# Reshaping a minibinder against a Clostridium protein

The surface this binder covers is a patch of strands and loops, with aromatic and aliphatic side chains set among many acidic ones. It belongs to a putative DNA-binding domain-containing protein from Clostridium, and the sequence used may be just one domain of it.

Target sequence: MEINNYIFREDVEIECKEAKGGLPKDIWETYSSFANTSGGTIYLGVKEKKGDFTVSGVDTAEKILKEFWDNLNNPKKISSNILNESNVQVLDIDNNKVIKITVLKADRRQKPVYIGENPFNQGKHSGTFRRNYEGDYKCSNEEIKRMIADQLDRSQDSLIL

Starting minibinder, 63 residues: MSAEELREMLKEVEKGLEEVAKAEKRAKSGKGSEAERYLMSQERRKLKLQAALLKERLKEAER

This is the structural model for those sequences.
């Protein structure tokens, strides 16, 4: 619904990123952190500076979206795709296009959601991220181990098995 | 969406920003928790983003 594109629920996290140069490399840290924590919405084509927001737009939404989906559907790049097509919308705002990406919180069976082939990856822009007070932070090894243990823990789903 | 509808939405968002500012003042002067201040800052960010999006949409409608 068009009006819902401009009204947020109280519990929704947001992150804005410029995208005039294409898909921002740090989008995956945000995807991982939103998926692993409480979900959130990413706006591509919006600049945030000192609490102020400016619509900057994207140049070629179709190219950015193709790259986004190609990466998200490649398990060597992104561990899992937890989105469907309705989670990604292109907004026409005056003479600009803005891409809205709604990332739902991953189910515990889907966590950890991580960048690359290894949740413990040490590289820049790789590994497992979480949301902590105004930012995306790389998870500690202990946090990742807990997510993996929670994913594999079937004692709550069956008595002995 | 009409310019009048967009102005009404923007007015509601700006009223919300005033309310968040009052709540932030109370939390800052009291012993509000870090979590409460974080939630209020996120509400402010969301309302400011919403206002920015509405203002851009309104530019075309008022041209």
């Amino acid at each position: 619904m068009e009006i819902n594109n401009y009204i947020f629920r109280e519990d929704v996290e947001i992150e804005c990123k410029e995208a005039k140069g294409g898909l921002p490399k740090d989008i995956w840290e945000t995807y991982s952190s939103f998926a692993n924590t409480s979900g959130g919405t990413i706006y591509l084509g919006v600049k945030e500076k000192k609490g102020d927001f400016t619509v900057s737009g994207v140049d070629t939404a179709e190219k950015i979206l193709k790259e986004f989906w190609d990466n998200l559907n490649n398990p060597k790049k992104i561990s899992s795709n937890i989105l469907n097509e309705s989670n990604v919308q292109v907004l026409d705002i005056d003479n600009n296009k803005v891409i809205k990406i709604t990332v739902l919180k991953a189910d515990r069976r889907q966590k950890p959601v991580y960048i690359g082939e290894n949740p413990f990856n040490q590289g820049k822009h790789s590994g497992t991220f979480r949301r902590n007070y105004e930012g995306d932070y790389k998870c500690s090894n202990e946090e990742i181990k807990r997510m993996i243990a929670d994913q594999l823990d079937r004692s709550q789903d069956s008595l002995i098995l | 969406m009409s310019a009048e509808e967009l102005r009404e939405m923007l007015k509601e968002v700006e009223k919300g920003l005033e309310e968040v500012a009052k709540a932030e003042k109370r939390a800052k002067s009291g012993k509000g928790s870090e979590a409460e201040r974080y939630l209020m800052s996120q509400e402010r960010r969301k309302l400011k983003l919403q206002a920015a999006l509405l203002k851009e949409r309104l530019k075309e409608a008022e041209r």

All structures, and all verdicts on whether binding rose, fell or held, were computed rather than measured.

The binder began with its second helix lying across target Phe8, Ile14 and Phe53. Each mutant was made from the best design so far, the baseline, and compared with it. Residues belong to the binder unless labelled as the target's.

## K11A + K46F + E56P + R57M

After K11A + K46F + E56P + R57M, the binder was predicted to bind about as before, so the baseline stayed. Lys46 had hydrogen-bonded to the backbone of target Arg9, Glu10 and Val12, whereas Phe46 only rested against target Val12. Met57 gave up a salt bridge to target Glu2 and joined Pro56 against target Ile93, perhaps offsetting the losses. Position 11 stayed off the interface.

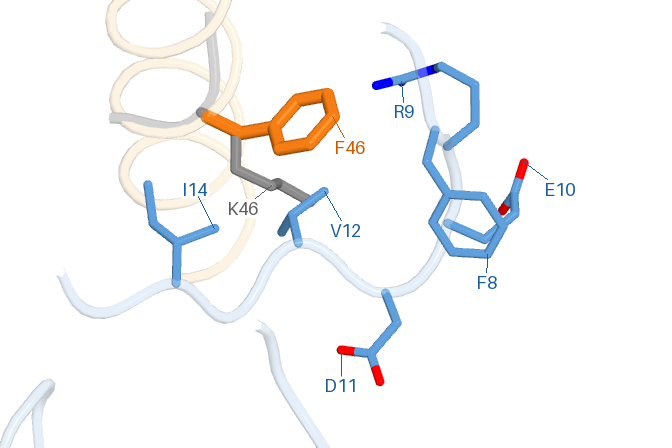
K46F near target Phe8, Arg9, Glu10 and Val12, with the old side chain gray, the new one orange and target residues blue. Dashes in these pictures mark polar contacts in a single prediction; the text counts only contacts that most of the models share.

## Q50I + A52W + K59R + R63T

With Q50I + A52W + K59R + R63T, the complex was expected to be far less stable. Gln50's hydrogen bond to target Tyr6 and Arg63's salt bridge to target Asp94 vanished as the binder docked differently. Ala52 had sat against target Phe53, where tryptophan may not fit.

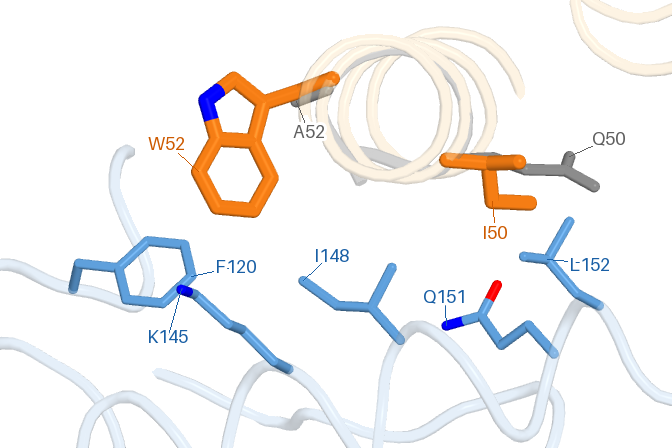
Q50I + A52W near target Phe120, Lys145 and Leu152, with the old binder laid onto the new pose.

## E34V + Q42N + K46R + L49I

Next to the baseline, E34V + Q42N + K46R + L49I was predicted to bind far worse. It could not be placed reliably on the target. Leu49 had nestled among target Phe8, Ile14, Cys16, Tyr43 and Phe53, and isoleucine's branching may suit that cluster poorly, though no change was isolated.

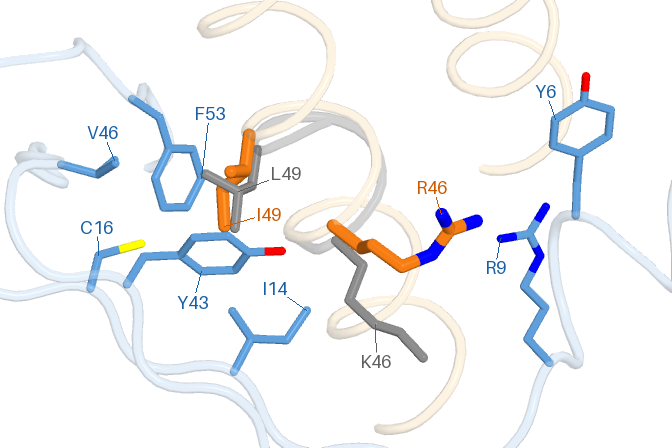
K46R + L49I near target Arg9, Ile14, Tyr43 and Phe53.

## E34D + R45Y + E56A

After E34D + R45Y + E56A, modelled binding was looser. Arg45 had formed a salt bridge with target Glu48 and a hydrogen bond to the backbone of target Ile14. Tyr45 merely leaned on target Glu48 and Phe53, suggesting that a neutral ring substitutes poorly here. The mutant lost ground despite a new salt bridge from Lys59 to target Asp94.

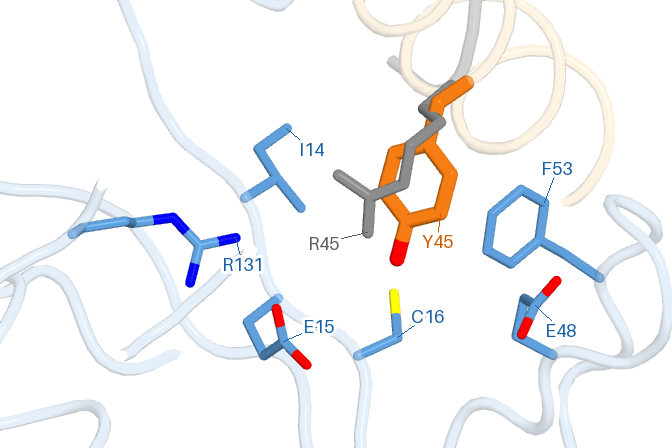
R45Y near target Ile14, Glu48 and Phe53.

## M1H + Q42W + E43L

With M1H + Q42W + E43L, the predicted complex was much less stable. Met1's contact with target Ile3 disappeared, and the binder relocated, with Trp42 grazing target Ser155. Gln42 and Glu43 had hardly touched the target, so the old contacts do not explain so large a drop.

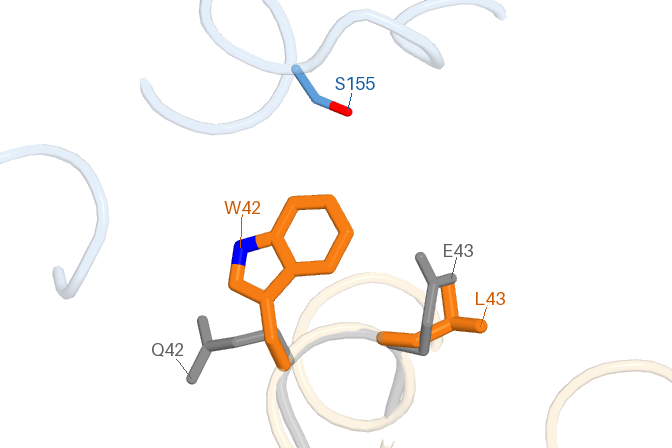
Q42W + E43L near target Ser155, with the old binder laid onto the new pose.

## S41N + E43N + R45L + Q50I

Compared with the baseline, S41N + E43N + R45L + Q50I was expected to bind worse. Leucine and isoleucine cannot reproduce the polar bonds from Arg45 to target Ile14 and Glu48, or from Gln50 to target Tyr6. That may be why the binder settled elsewhere, with both new side chains only brushing the target.

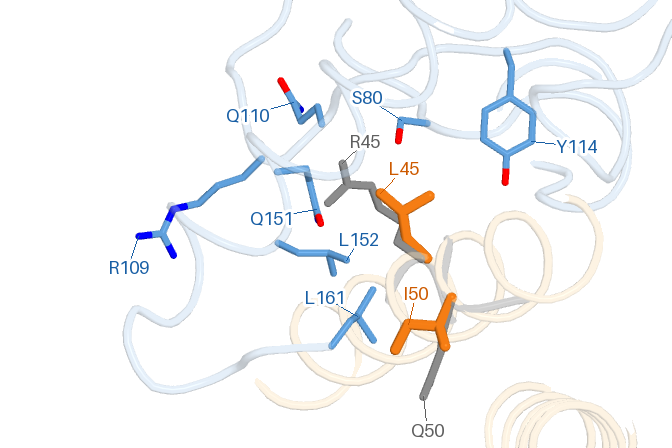
R45L + Q50I near target Arg109, Tyr114 and Leu152, with the old binder laid onto the new pose.

## E43H + K46P + K48P

After E43H + K46P + K48P, the binder was predicted to bind much more loosely. Lys46's hydrogen bonds went, along with Lys48's hydrogen bond to target Gly51 and salt bridge to target Asp52. The binder shifted, and Tyr38 left target Glu13 and Tyr133. Two prolines in mid-helix probably also distorted the backbone.

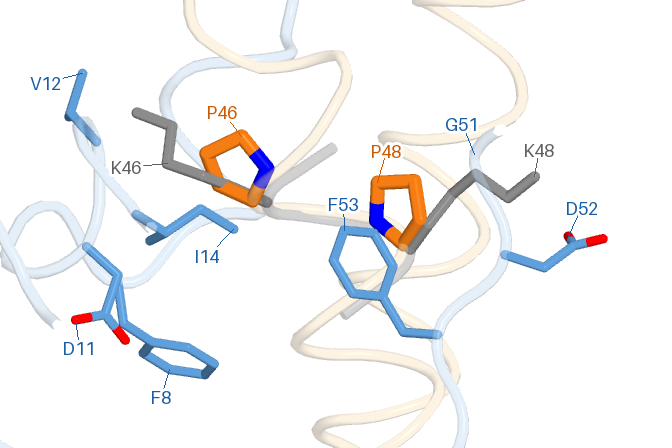
K46P + K48P near target Val12, Gly51, Asp52 and Phe53.

## E12Q + E34R + Q42P + E60Q

With E12Q + E34R + Q42P + E60Q, the complex was computed to be less stable. Gln60 replaced a like-charge pairing with target Asp94 by a hydrogen bond to its backbone, which looked favorable. However, the binder slid, breaking hydrogen bonds from Tyr38 to target Glu13 and from Lys46 to target Arg9. Pro42 may have disturbed the helix between them.

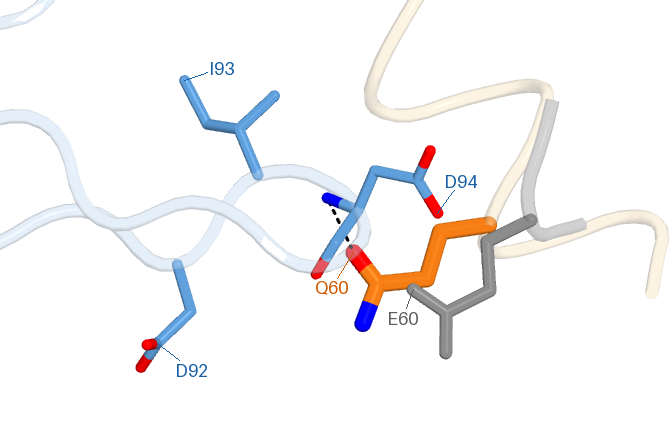
E60Q near target Asp92, Ile93 and Asp94.

## E43R + K46F + Q50M + R57M

Against the baseline, E43R + K46F + Q50M + R57M had worse predicted binding. The binder took a different position, with Phe46 and Met50 on target Leu152. K46F and R57M had been tolerated in the first mutant, so the cause may lie in their new partners, perhaps the removal of polar Gln50 from beside target Tyr6.

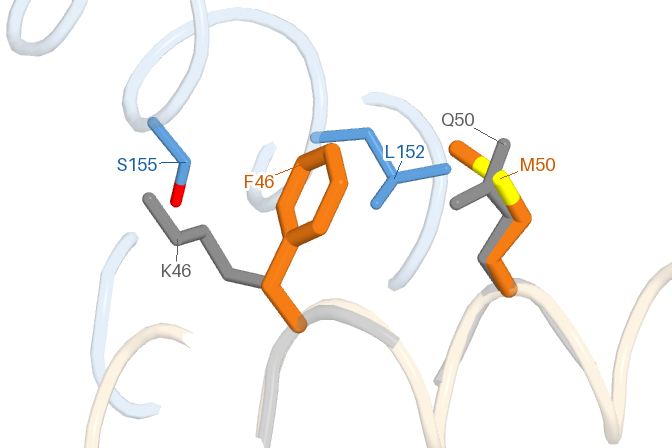
K46F + Q50M near target Leu152 and Ser155, with the old binder laid onto the new pose.

## L49V + L53S + E56W

After L49V + L53S + E56W, binding was expected to be far looser, and no dependable docking emerged. Shrinking Leu49 in the hydrophobic cluster and making Leu53 polar beside target Tyr6 plausibly removed important packing. Trp56 may also have crowded target Val55 and Ile93.

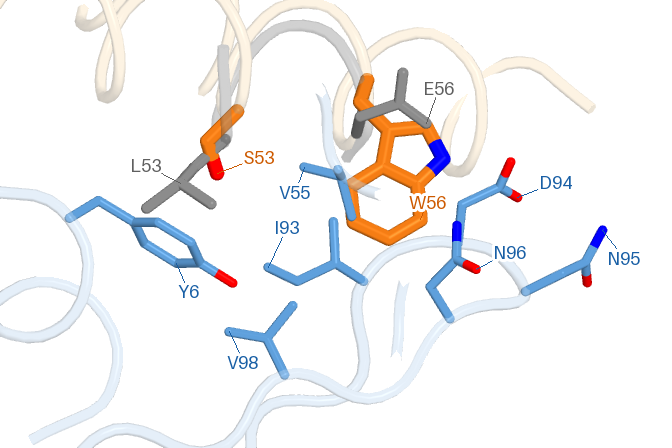
E56W + L53S near target Tyr6, Val55 and Ile93, with the mutant laid onto the earlier pose.

## E43R + K46Y + E60Q

With E43R + K46Y + E60Q, the complex was predicted to be more stable, and this mutant became the baseline. Tyr46 traded lysine's hydrogen bonds for packing against target Ile7 and Val12. Gln60 again bonded to the backbone of target Asp94, this time without Pro42 in the helix. Arg43 only grazed target Phe8. Removing two negative charges near an acidic surface may have helped, but the credit cannot be divided.

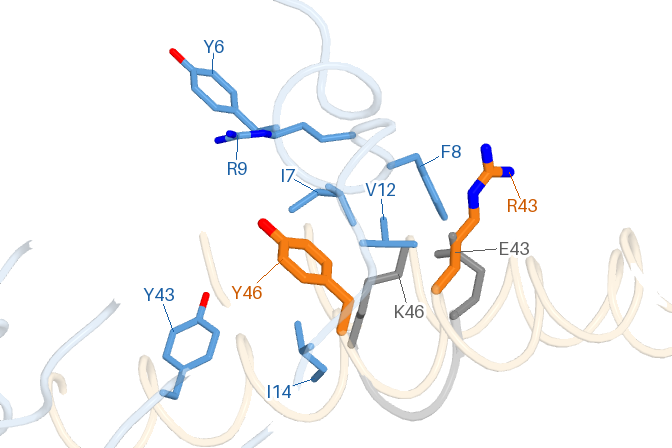
K46Y + E43R near target Ile7, Phe8 and Val12.

## Y38P + L53Q + R57Q + Q60N

Next to the new baseline, Y38P + L53Q + R57Q + Q60N was computed to bind far worse, with no trustworthy placement. Tyr38 had engaged target Glu13 and Tyr133, Leu53 target Tyr43, Arg57 target Ile93, and Gln60 target Asp94. Disturbing contacts all along the helix was probably too much.

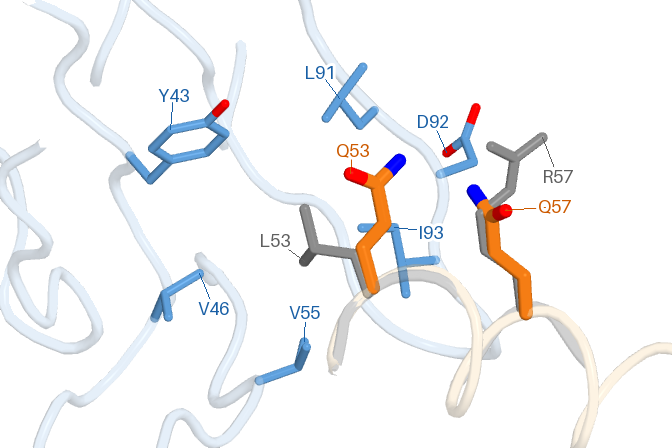
L53Q + R57Q near target Tyr43 and Ile93, with the mutant laid onto the earlier pose.

## E8Q + L39R + Q42V + E56P

After E8Q + L39R + Q42V + E56P, the binder was predicted to bind tighter, and all four changes joined the baseline. Where Gln42 had skimmed the surface, Val42 sat against target Asp11, Val12 and Glu13. Pro56 kept contact with target Ile93 while removing a negative charge near target Asp94. Glu34 and Tyr38 gained hydrogen bonds to target Tyr133. Gln8 and Arg39 made little or no contact, but may have improved the overall charge match.

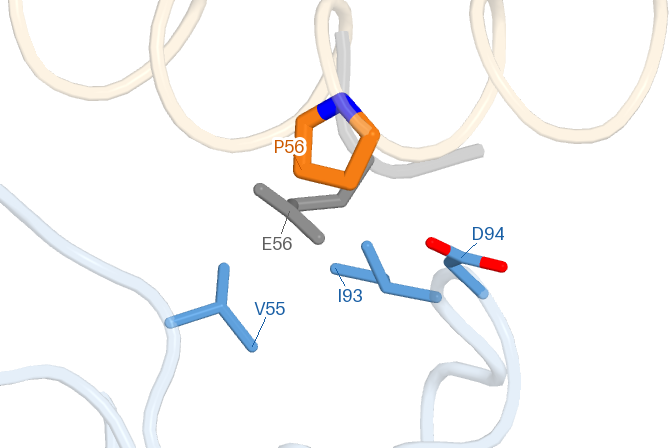
E56P near target Val55, Ile93 and Asp94.

## E12Q + Y38H + L53M

With E12Q + Y38H + L53M, the modelled complex was about as stable as before, and the changes were not kept. His38 preserved the hydrogen bond to target Glu13, Met53 still met target Tyr43 and Ile93, and Gln12 still touched target Phe8. Each apparently did much of its predecessor's job.

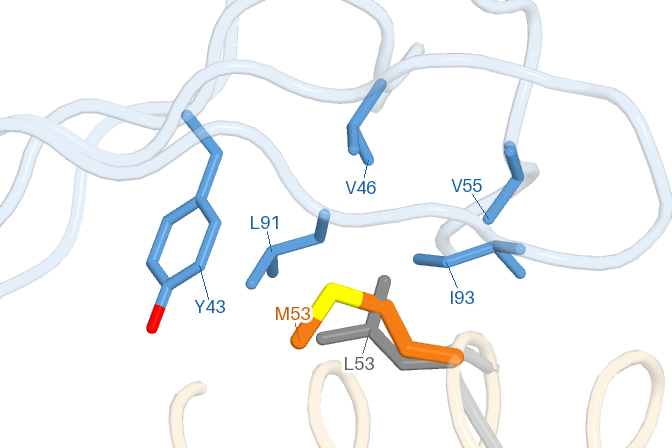
L53M near target Tyr43, Val55 and Ile93.

## M9Y + Y38W + R45W

Relative to the baseline, M9Y + Y38W + R45W was expected to bind far worse. Trp45 hydrogen-bonded to target Glu48 but could not replace arginine's salt bridges to target Glu48 and Glu134. Trp38 lost tyrosine's hydrogen bonds, and position 9 moved from target Ile7 to target Ile3 as the binder shifted. Extra aromatic bulk seemed a poor exchange for polar bonds.

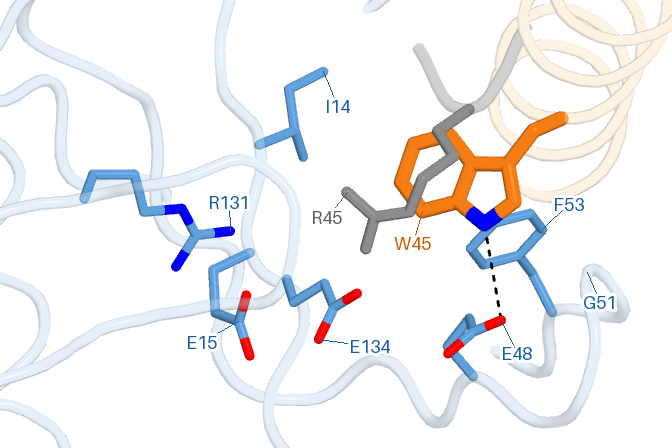
R45W near target Ile14, Glu48, Phe53 and Glu134.

## M9K + E34A + R45D + K48G

After M9K + E34A + R45D + K48G, predicted binding was looser. Asp45 still touched target Ile14 and Phe53, but brought a probably unwelcome negative charge to an acidic spot. Gly48 lacked lysine's bonds to target Gly51 and Asp52. The binder shifted, and Lys9 and Ala34 made no lasting contact.

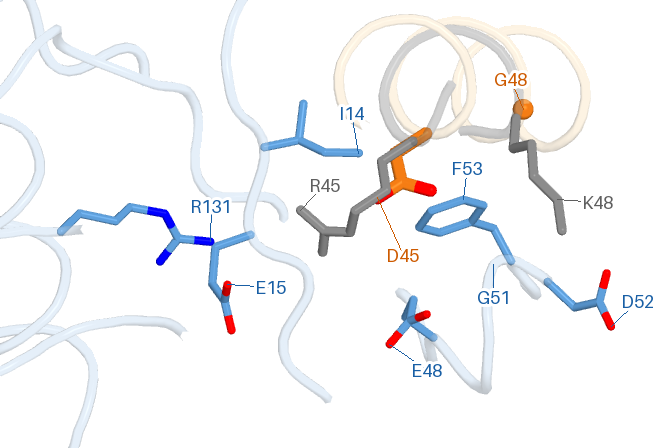
R45D + K48G near target Glu48, Gly51, Asp52 and Phe53.

## V42A + R45L + L47N + A52H

With V42A + R45L + L47N + A52H, the complex was predicted to be far less stable. Leu45 kept hydrophobic contact but no salt bridges, Ala42 scarcely reached target Val12, and Asn47 lost leucine's contact with target Phe8. In the shifted complex, His52 hydrogen-bonded to the backbone of target Phe53, apparently too little compensation.

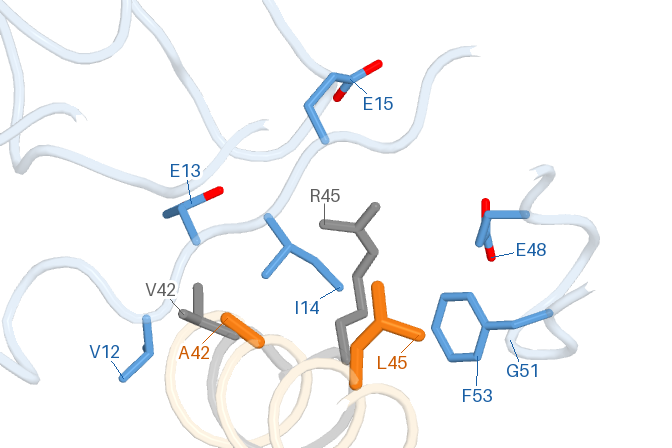
R45L + V42A near target Val12, Ile14, Glu48 and Phe53.

## The resulting design

The best design combined E43R + K46Y + E60Q with E8Q + L39R + Q42V + E56P. It was predicted to bind better than the starting design, through a confidently modelled interface.

Final sequence: MSAEELRQMLKEVEKGLEEVAKAEKRAKSGKGSEAERYRMSVRRRYLKLQAALLKPRLKQAER

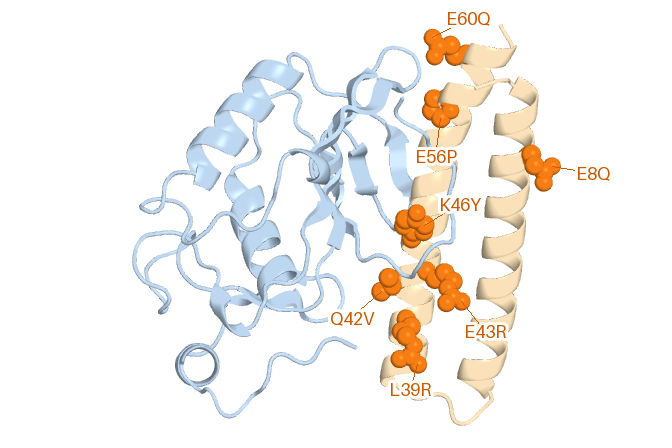
The whole final complex, with the target pale blue, the binder pale orange and side chains that differ from the start as orange spheres.

## What this target wants from a binder

Because changes always came in groups, the preferences at single positions are inferences. The predictions favor a helix with a hydrophobic center: Leu49 against target Ile14, Cys16, Tyr43 and Phe53, a small Ala52 beside target Phe53, and leucine or methionine at 53 against target Tyr43 and Ile93.

Alongside it they favor long, positive side chains, with Arg45 reaching target Glu48 and Glu134, and Lys48 reaching target Asp52. Every mutant that replaced Arg45 had weaker predicted binding.

Farther out, the models favor Val42 and Tyr46 on the loop around target Val12, and a hydrogen-bonding ring, tyrosine or histidine, at 38 for target Glu13. They also lean toward Arg43 near target Asp11 and uncharged residues at 56 and 60 near target Asp94.

The predictions argue against reshaping Leu49, enlarging Ala52, making position 53 polar or removing the positive charges at 45 and 48. Proline was accommodated at 56, toward the helix's end, but at 38, 42, 46 and 48 it appeared only in mutants predicted to bind worse.